The target is a cyclase family protein from environmental samples, possibly a single domain of a larger chain. The site combines an exposed strand edge with an adjoining hydrophobic surface, and the binder is a 78-residue miniprotein. Every structure and binding outcome described here is computed, not measured.

Target sequence: MDAPYHFLEKGAKIHEISLKKLVSEAVLIKSKKKNNESVTKIDIQKFEKKHGKIASFSSVIFLTGWQRNLQKDYYFTKNPGLSVSAAKYLASKKISLVGIDSPSIDLGTDSKFSVHQIFAKKGMLIVENLANLEKIKSSKFHLVVLPLKLKNTTGSPVRAIAFVE

Starting binder: MKFIDLNPDLLSKEELGEAILLALAEVAISSQKKSISDEELKKEAEKKVKKFRKENKVDLKKFTIKEVKKFIKFLLEN

The predicted pose of the binder on its target:
Amino acid sequence: MDAPYHFLEKGAKIHEISLKKLVSEAVLIKSKKKNNESVTKIDIQKFEKKHGKIASFSSVIFLTGWQRNLQKDYYFTKNPGLSVSAAKYLASKKISLVGIDSPSIDLGTDSKFSVHQIFAKKGMLIVENLANLEKIKSSKFHLVVLPLKLKNTTGSPVRAIAFVE
Amino acid sequence: MKFIDLNPDLLSKEELGEAILLALAEVAISSQKKSISDEELKKEAEKKVKKFRKENKVDLKKFTIKEVKKFIKFLLEN
Repeated sequence: MDAPYHFLEKGAKIHEISLKKLVSEAVLIKSKKKNNESVTKIDIQKFEKKHGKIASFSSVIFLTGWQRNLQKDYYFTKNPGLSVSAAKYLASKKISLVGIDSPSIDLGTDSKFSVHQIFAKKGMLIVENLANLEKIKSSKFHLVVLPLKLKNTTGSPVRAIAFVE
Repeated sequence: MKFIDLNPDLLSKEELGEAILLALAEVAISSQKKSISDEELKKEAEKKVKKFRKENKVDLKKFTIKEVKKFIKFLLEN
């Protein structure tokens, strides 16, 4: 799995990311998933019916509950991810960042990294391996994503912080 | 009005608040200066954070999104 900026840019380009992309309004979509299950376009549309449409240039964070399987040998190979239709839907809404509490935004079974490629073409950021999403009690919050170290190497870890009200 | 660390680590909330300010400053300085060493970048970021905290009486224990947005504005203007 790649760091959020790996598919789009080398680590030496981290300084070109605007401050506006690091701080965003975000929504939390809770959709518990089992092995090899997709987050679907319907899952997203159900969220929008209940909580309102997702704004352009916002961040969308998925809580799948996958981290309950952290000790399993299939944690990195059978993880949930977005379906292609879900990814295209988010791309059509001009979402800035998509985050997930699993090792990849793609299904563990997707060897082509289909969702990564869709988001890369639209310049969308990806954050994976998020934790503590259960502590966010509302469907909306403010997301801050920060580089931990700025080095001239491939990829760098990021720190994601939720500000809740 | 609180924040939640979405990556597991052991930083206190005060340490995390400082890390947030420092990281934002480093990104801003890097976007404004194409050629700066890591050591100079950290020193410049520390200076900006210290100035902002002093002038705005920032309490890292009660750090909110409003203060983050205010700091971003400060960074873009300076």

Initially, the binder's N-terminal strand and following loop pair with the target's Ala160 to Val164, while its first and third helices cover the target's Leu19, Val23, Leu146 and Phe163. Each step changes the reference, meaning the best binder so far.

## Step 1: S30L

S30L, in the first helix, probably makes a worse binder. The original serine only grazes the target's His15. The variant has no reliably modelled placement, so contacts cannot explain the result, and the starting design remains the reference.

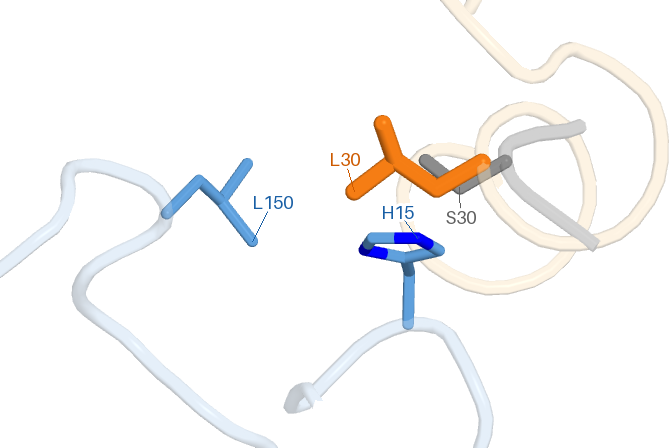
S30L near the target's His15 and Leu150, with the old side chain gray, the new one orange and target residues blue. Here and below, any dashes link polar atoms that lie close in one sampled model; the text goes by what most predictions agree on, which may be fewer bonds.

## Step 2: I65F, I72F

Swapping in I65F and I72F is predicted to leave a weaker binder. In the third helix, Ile65 rests against the target's His142 and Phe163, and Ile72 against its Leu19 and Val23. Aromatic rings may crowd these positions, although the variant's placement is uncertain. Both isoleucines stay.

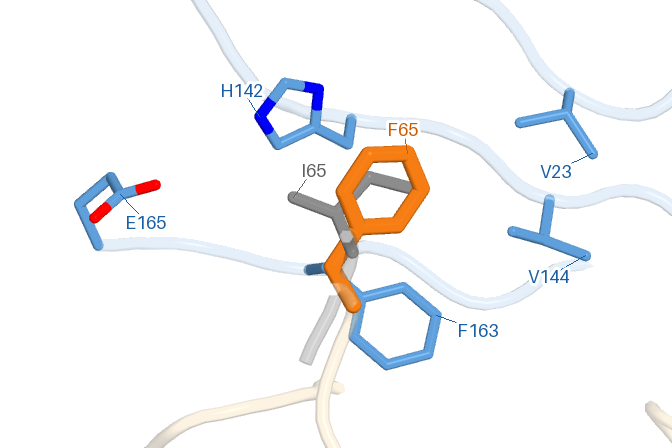
I65F with the target's Val23, His142, Val144 and Phe163.

## Step 3: K2R, L6I, A23K, F63A

Relative to the reference, K2R, L6I, A23K and F63A weaken the predicted interaction. The binder's Lys2 and Leu6 form backbone hydrogen bonds with the target, and Leu6 also nestles against the target's Leu133 and Ile161. The binder's Ala23 and Phe63 meet the target's Leu146 and Phe163, respectively. Branching at position 6 or charge at 23 could disturb this fit, but no dependable model shows it. None is kept.

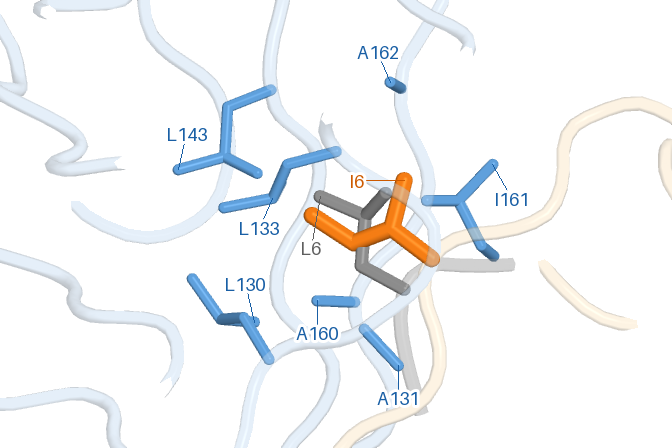
L6I among the target's Ala131, Leu133, Ala160, Ile161 and Ala162.

## Step 4: L76S

If we introduce L76S, we expect looser binding. Leu76, at the end of the third helix, lies against the target's Leu19. The variant cannot be placed with confidence, but a small polar serine plausibly gives up this hydrophobic contact. Leucine stays.

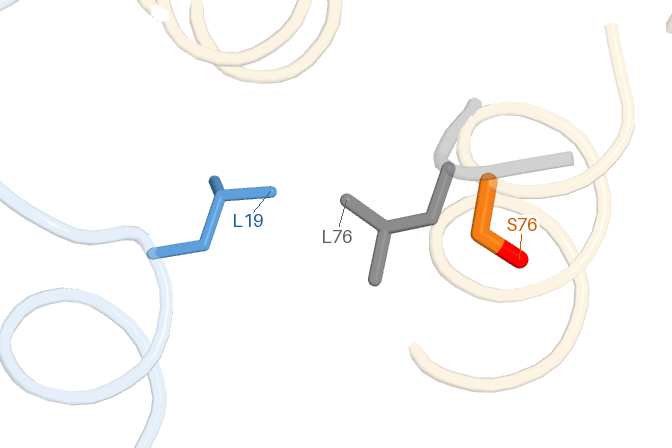
L76S beside the target's Leu19.

## Step 5: D9E, V27G

Together, D9E and V27G come out behind the reference in predicted binding. The binder's Asp9 forms a salt bridge with the target's Arg159, and its Val27 fits against the target's Leu19, Leu22 and Pro147. Glycine removes that side chain and tends to destabilize helices, but the variant's arrangement is unresolved and either change could be responsible. Both are dropped.

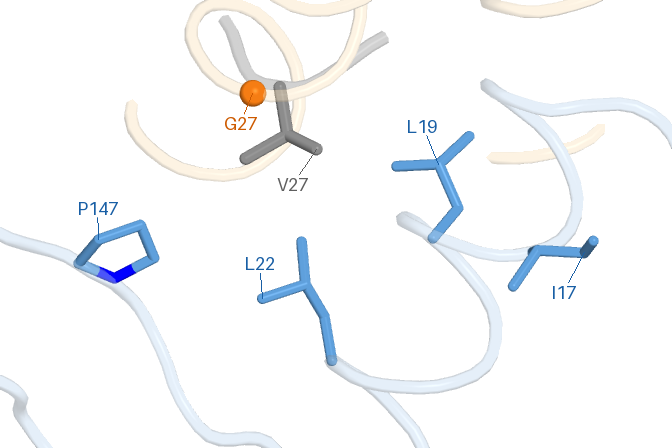
V27G with the target's Leu19, Leu22 and Pro147.

## Step 6: P8S, K69Y

Carrying P8S and K69Y, the modelled complex appears far more stable. In the binder's loop, Pro8 only brushes the target's Ala131, whereas serine hydrogen-bonds to its Arg159. In the third helix, tyrosine lies against the target's Val23 and His142, where lysine scarcely reached His142. The binder's Asp9 also gains a hydrogen bond to the target's Asn132 and a salt bridge with its Lys135. A more flexible loop and broader nonpolar coverage may both contribute. This variant becomes the reference.

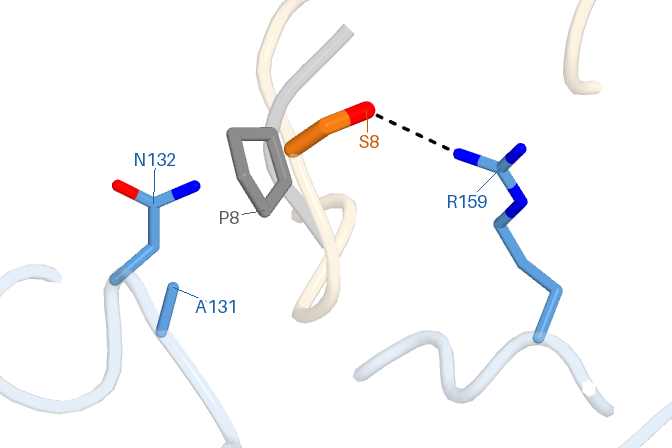
P8S near the target's Ala131, Asn132 and Arg159.

## Step 7: K2V

K2V probably makes a better binder. Position 2 retains its backbone hydrogen bond with the target's Val164, which the binder's Met1 now also touches, while the binder's Leu16 loses contact with the target's Ile161. Valine favors strand geometry and may steady the pairing. It is carried forward.

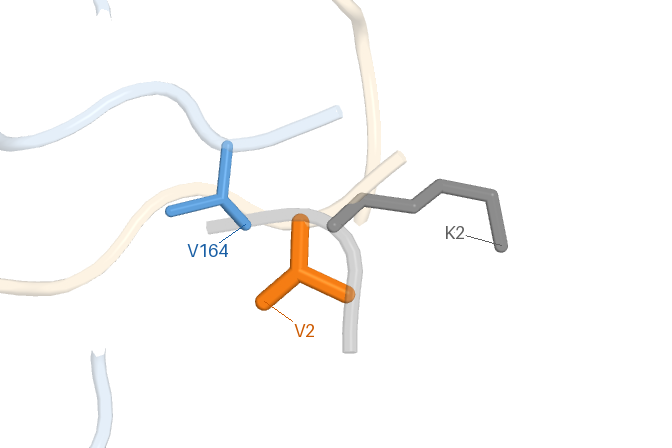
K2V alongside the target's Val164.

## Step 8: V2H, S30L

Swapping in V2H and S30L is expected to leave a much weaker binder. The binder's His2 keeps the backbone bond to the target's Val164, and its Leu30 meets the target's His15 and Leu150, where serine had no lasting contact. The binder's loop gains contacts, while its Val27, Ser31 and Leu76 lose some. Histidine may support the strand less well than valine, though the contacts do not settle the cause. The reference is unchanged.

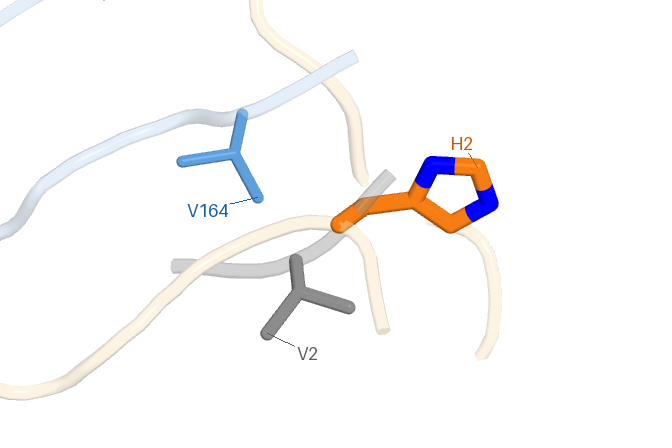
V2H alongside the target's Val164.

## Step 9: D9N, A28S, K70A, L76E

Relative to the reference, D9N, A28S, K70A and L76E make the predicted interaction far weaker. The binder's neutral Asn9 loses the bonds to the target's Asn132 and Lys135. Its Ser28 only skims the target's Leu19, and its Glu76 abandons both that residue and the target's Glu16. Position 70 has no persistent contact either way. Losing a salt bridge along with hydrophobic coverage is a likely explanation. All are discarded.

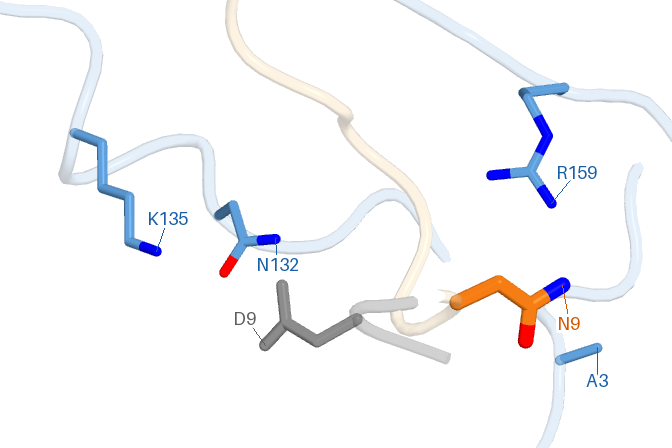
D9N with the target's Asn132, Lys135 and Arg159.

## Step 10: N7M, I65T, K66R, Y69S

With N7M, I65T, K66R and Y69S, we expect much looser binding. The binder's Asn7 hydrogen-bonds to the backbone of the target's Ala160, which a methionine side chain cannot replicate. Threonine and serine shrink the third-helix surface facing the target's Val23, His142 and Phe163, while Lys66 had no regular partner. These remain possible causes, since the variant lacks a trustworthy docked structure. The reference stands.

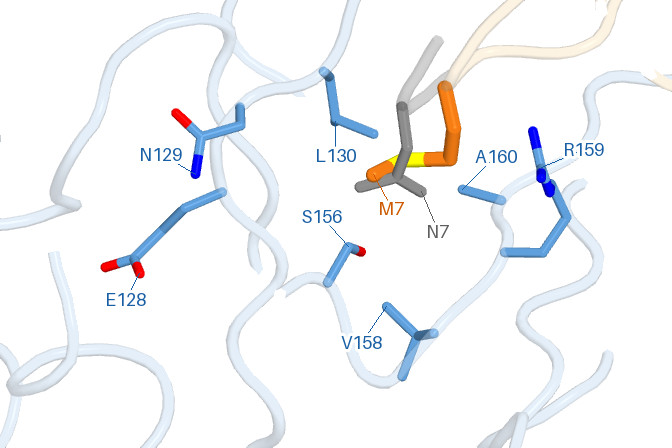
N7M near the target's Val158, Arg159 and Ala160.

## Step 11: M1Q, A28G, I72R, L76K

The combination of M1Q, A28G, I72R and L76K falls far behind the reference in predicted binding. The binder's Gln1 shifts from the target's Val164 to Phe163. Its Arg72 still touches the target's Leu19 and adds a hydrogen bond to the backbone of target Val23, but its Gly28 hardly reaches Leu19 and its Lys76 disengages. The binder's Ser8 and Asp9 also lose their bonds to the target's Asn132. Charge and lost coverage probably suit the Leu19 patch poorly, and none of the changes is retained.

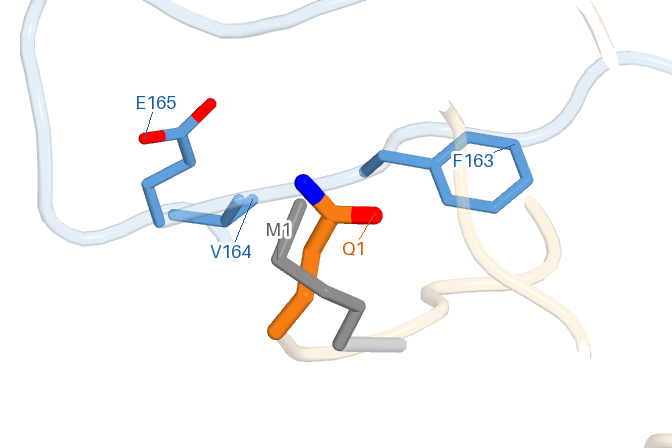
M1Q beside the target's Phe163, Val164 and Glu165.

## Step 12: M1S, S30L, F63V, K73D

Carrying M1S, S30L, F63V and K73D, the computed complex appears more stable. The binder's Ser1 and Val63 only lightly touch the target's C-terminal residues, which their predecessors contacted more fully, and position 73 stays clear of the target. The binder's Leu30 covers the target's His15 and Leu150, while its loop adds contacts with the target's Leu130, Val158 and Arg159. The added coverage may help, but S30L also features in the setbacks of steps 1 and 8, so any benefit depends on context. The whole set enters the reference.

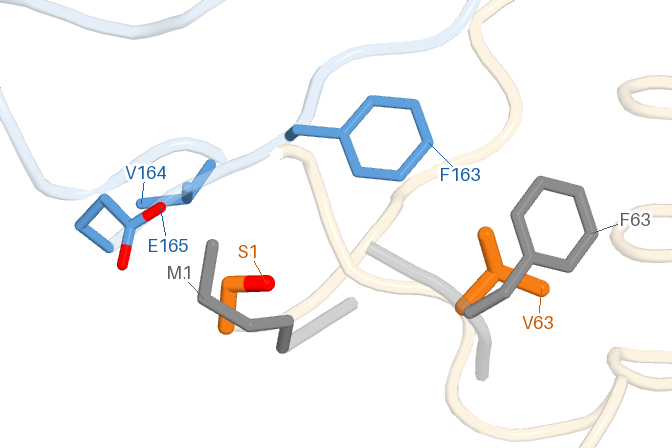
M1S and F63V with the target's Phe163, Val164 and Glu165.

## Step 13: A28M, S31T

A28M with S31T, both in the first helix, probably makes a worse binder. Methionine engages the target's Leu19 more fully than alanine, and threonine, like serine, just grazes its His15. However, the binder's Val27 loses the target's Pro147, and its Leu76 loses Leu19, suggesting that the extra bulk displaces neighbors. Neither change is kept.

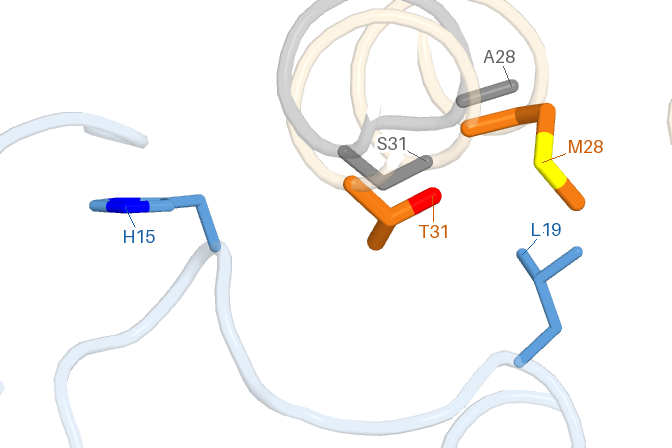
A28M and S31T near the target's His15 and Leu19.

## Step 14: F3M

Swapping in F3M is predicted to give a stronger binder. Both side chains, in the binder's strand, lie against the target's Ile161 and Phe163. Flexible methionine may fit more comfortably, but the unchanged contacts offer no explanation. It joins the reference.

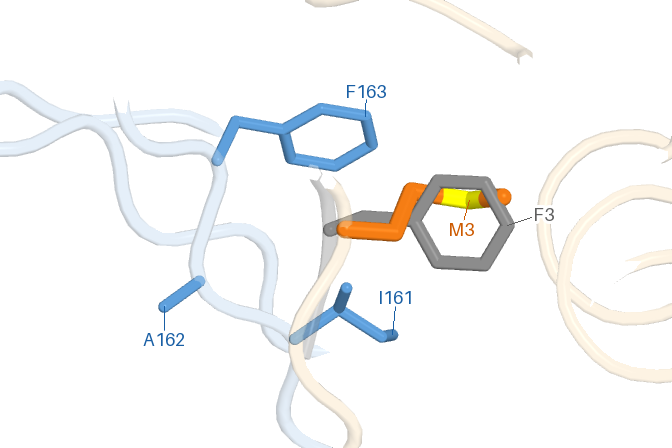
F3M against the target's Ile161, Ala162 and Phe163.

## Step 15: I36E

Relative to the reference, I36E makes the predicted interaction neither stronger nor weaker. This binder loop position hydrogen-bonds to the target's Lys151 through its backbone in both versions, which may explain the indifference to side chain. Isoleucine stays.

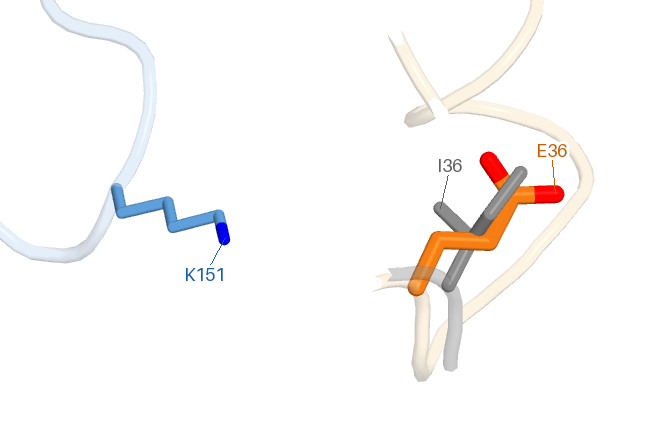
I36E beside the target's Lys151.

## The final design and the target's preferences

The best design is the reference from step 14, carrying M1S, K2V, F3M, P8S, S30L, F63V, K69Y and K73D. It has a confidently modelled interface and is predicted to bind far better than the start.

Final binder: SVMIDLNSDLLSKEELGEAILLALAEVAILSQKKSISDEELKKEAEKKVKKFRKENKVDLKKVTIKEVYKFIDFLLEN

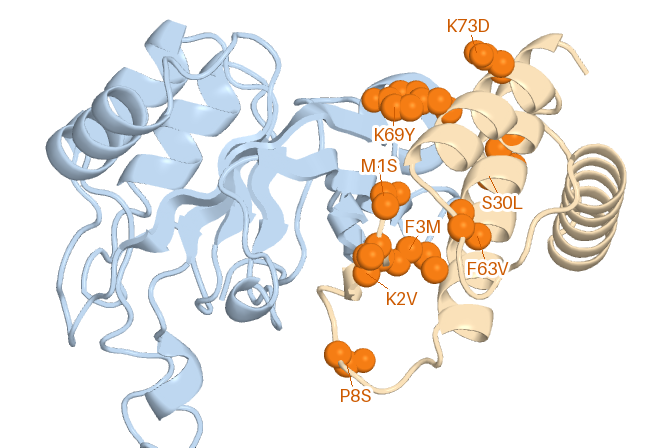
The final complex, with the target pale blue, the binder pale orange and side chains that differ from the start as orange spheres.

The predictions favor a binder whose positions 2, 4 and 6 pair through their backbones with the target's Ala160 to Val164, with valine at 2, methionine at 3 and hydrophobic side chains at 4 and 6. The following loop suits polar residues: Asn7 for the target's backbone, Ser8 for its Asn132, and acidic Asp5 and Asp9 for its Arg159 and Lys135, respectively.

On the helices, they favor nonpolar coverage. The binder's Ile20, Ala23 and Leu24 cover the target's Leu146, and its Val27, Ala28, Ile72 and Leu76 surround the target's Leu19. Its Ile65, Val68 and Tyr69 span the target's Phe163, His142 and Val23, while leucine at 30 helps at most conditionally.

The predictions argue against polar or charged residues around the target's Leu19, glycine in the first helix, extra bulk at binder positions 28, 65 and 72, and loss of the charge at binder position 9. Apart from L76S, these cautions rest on combined changes and remain tentative for any single position.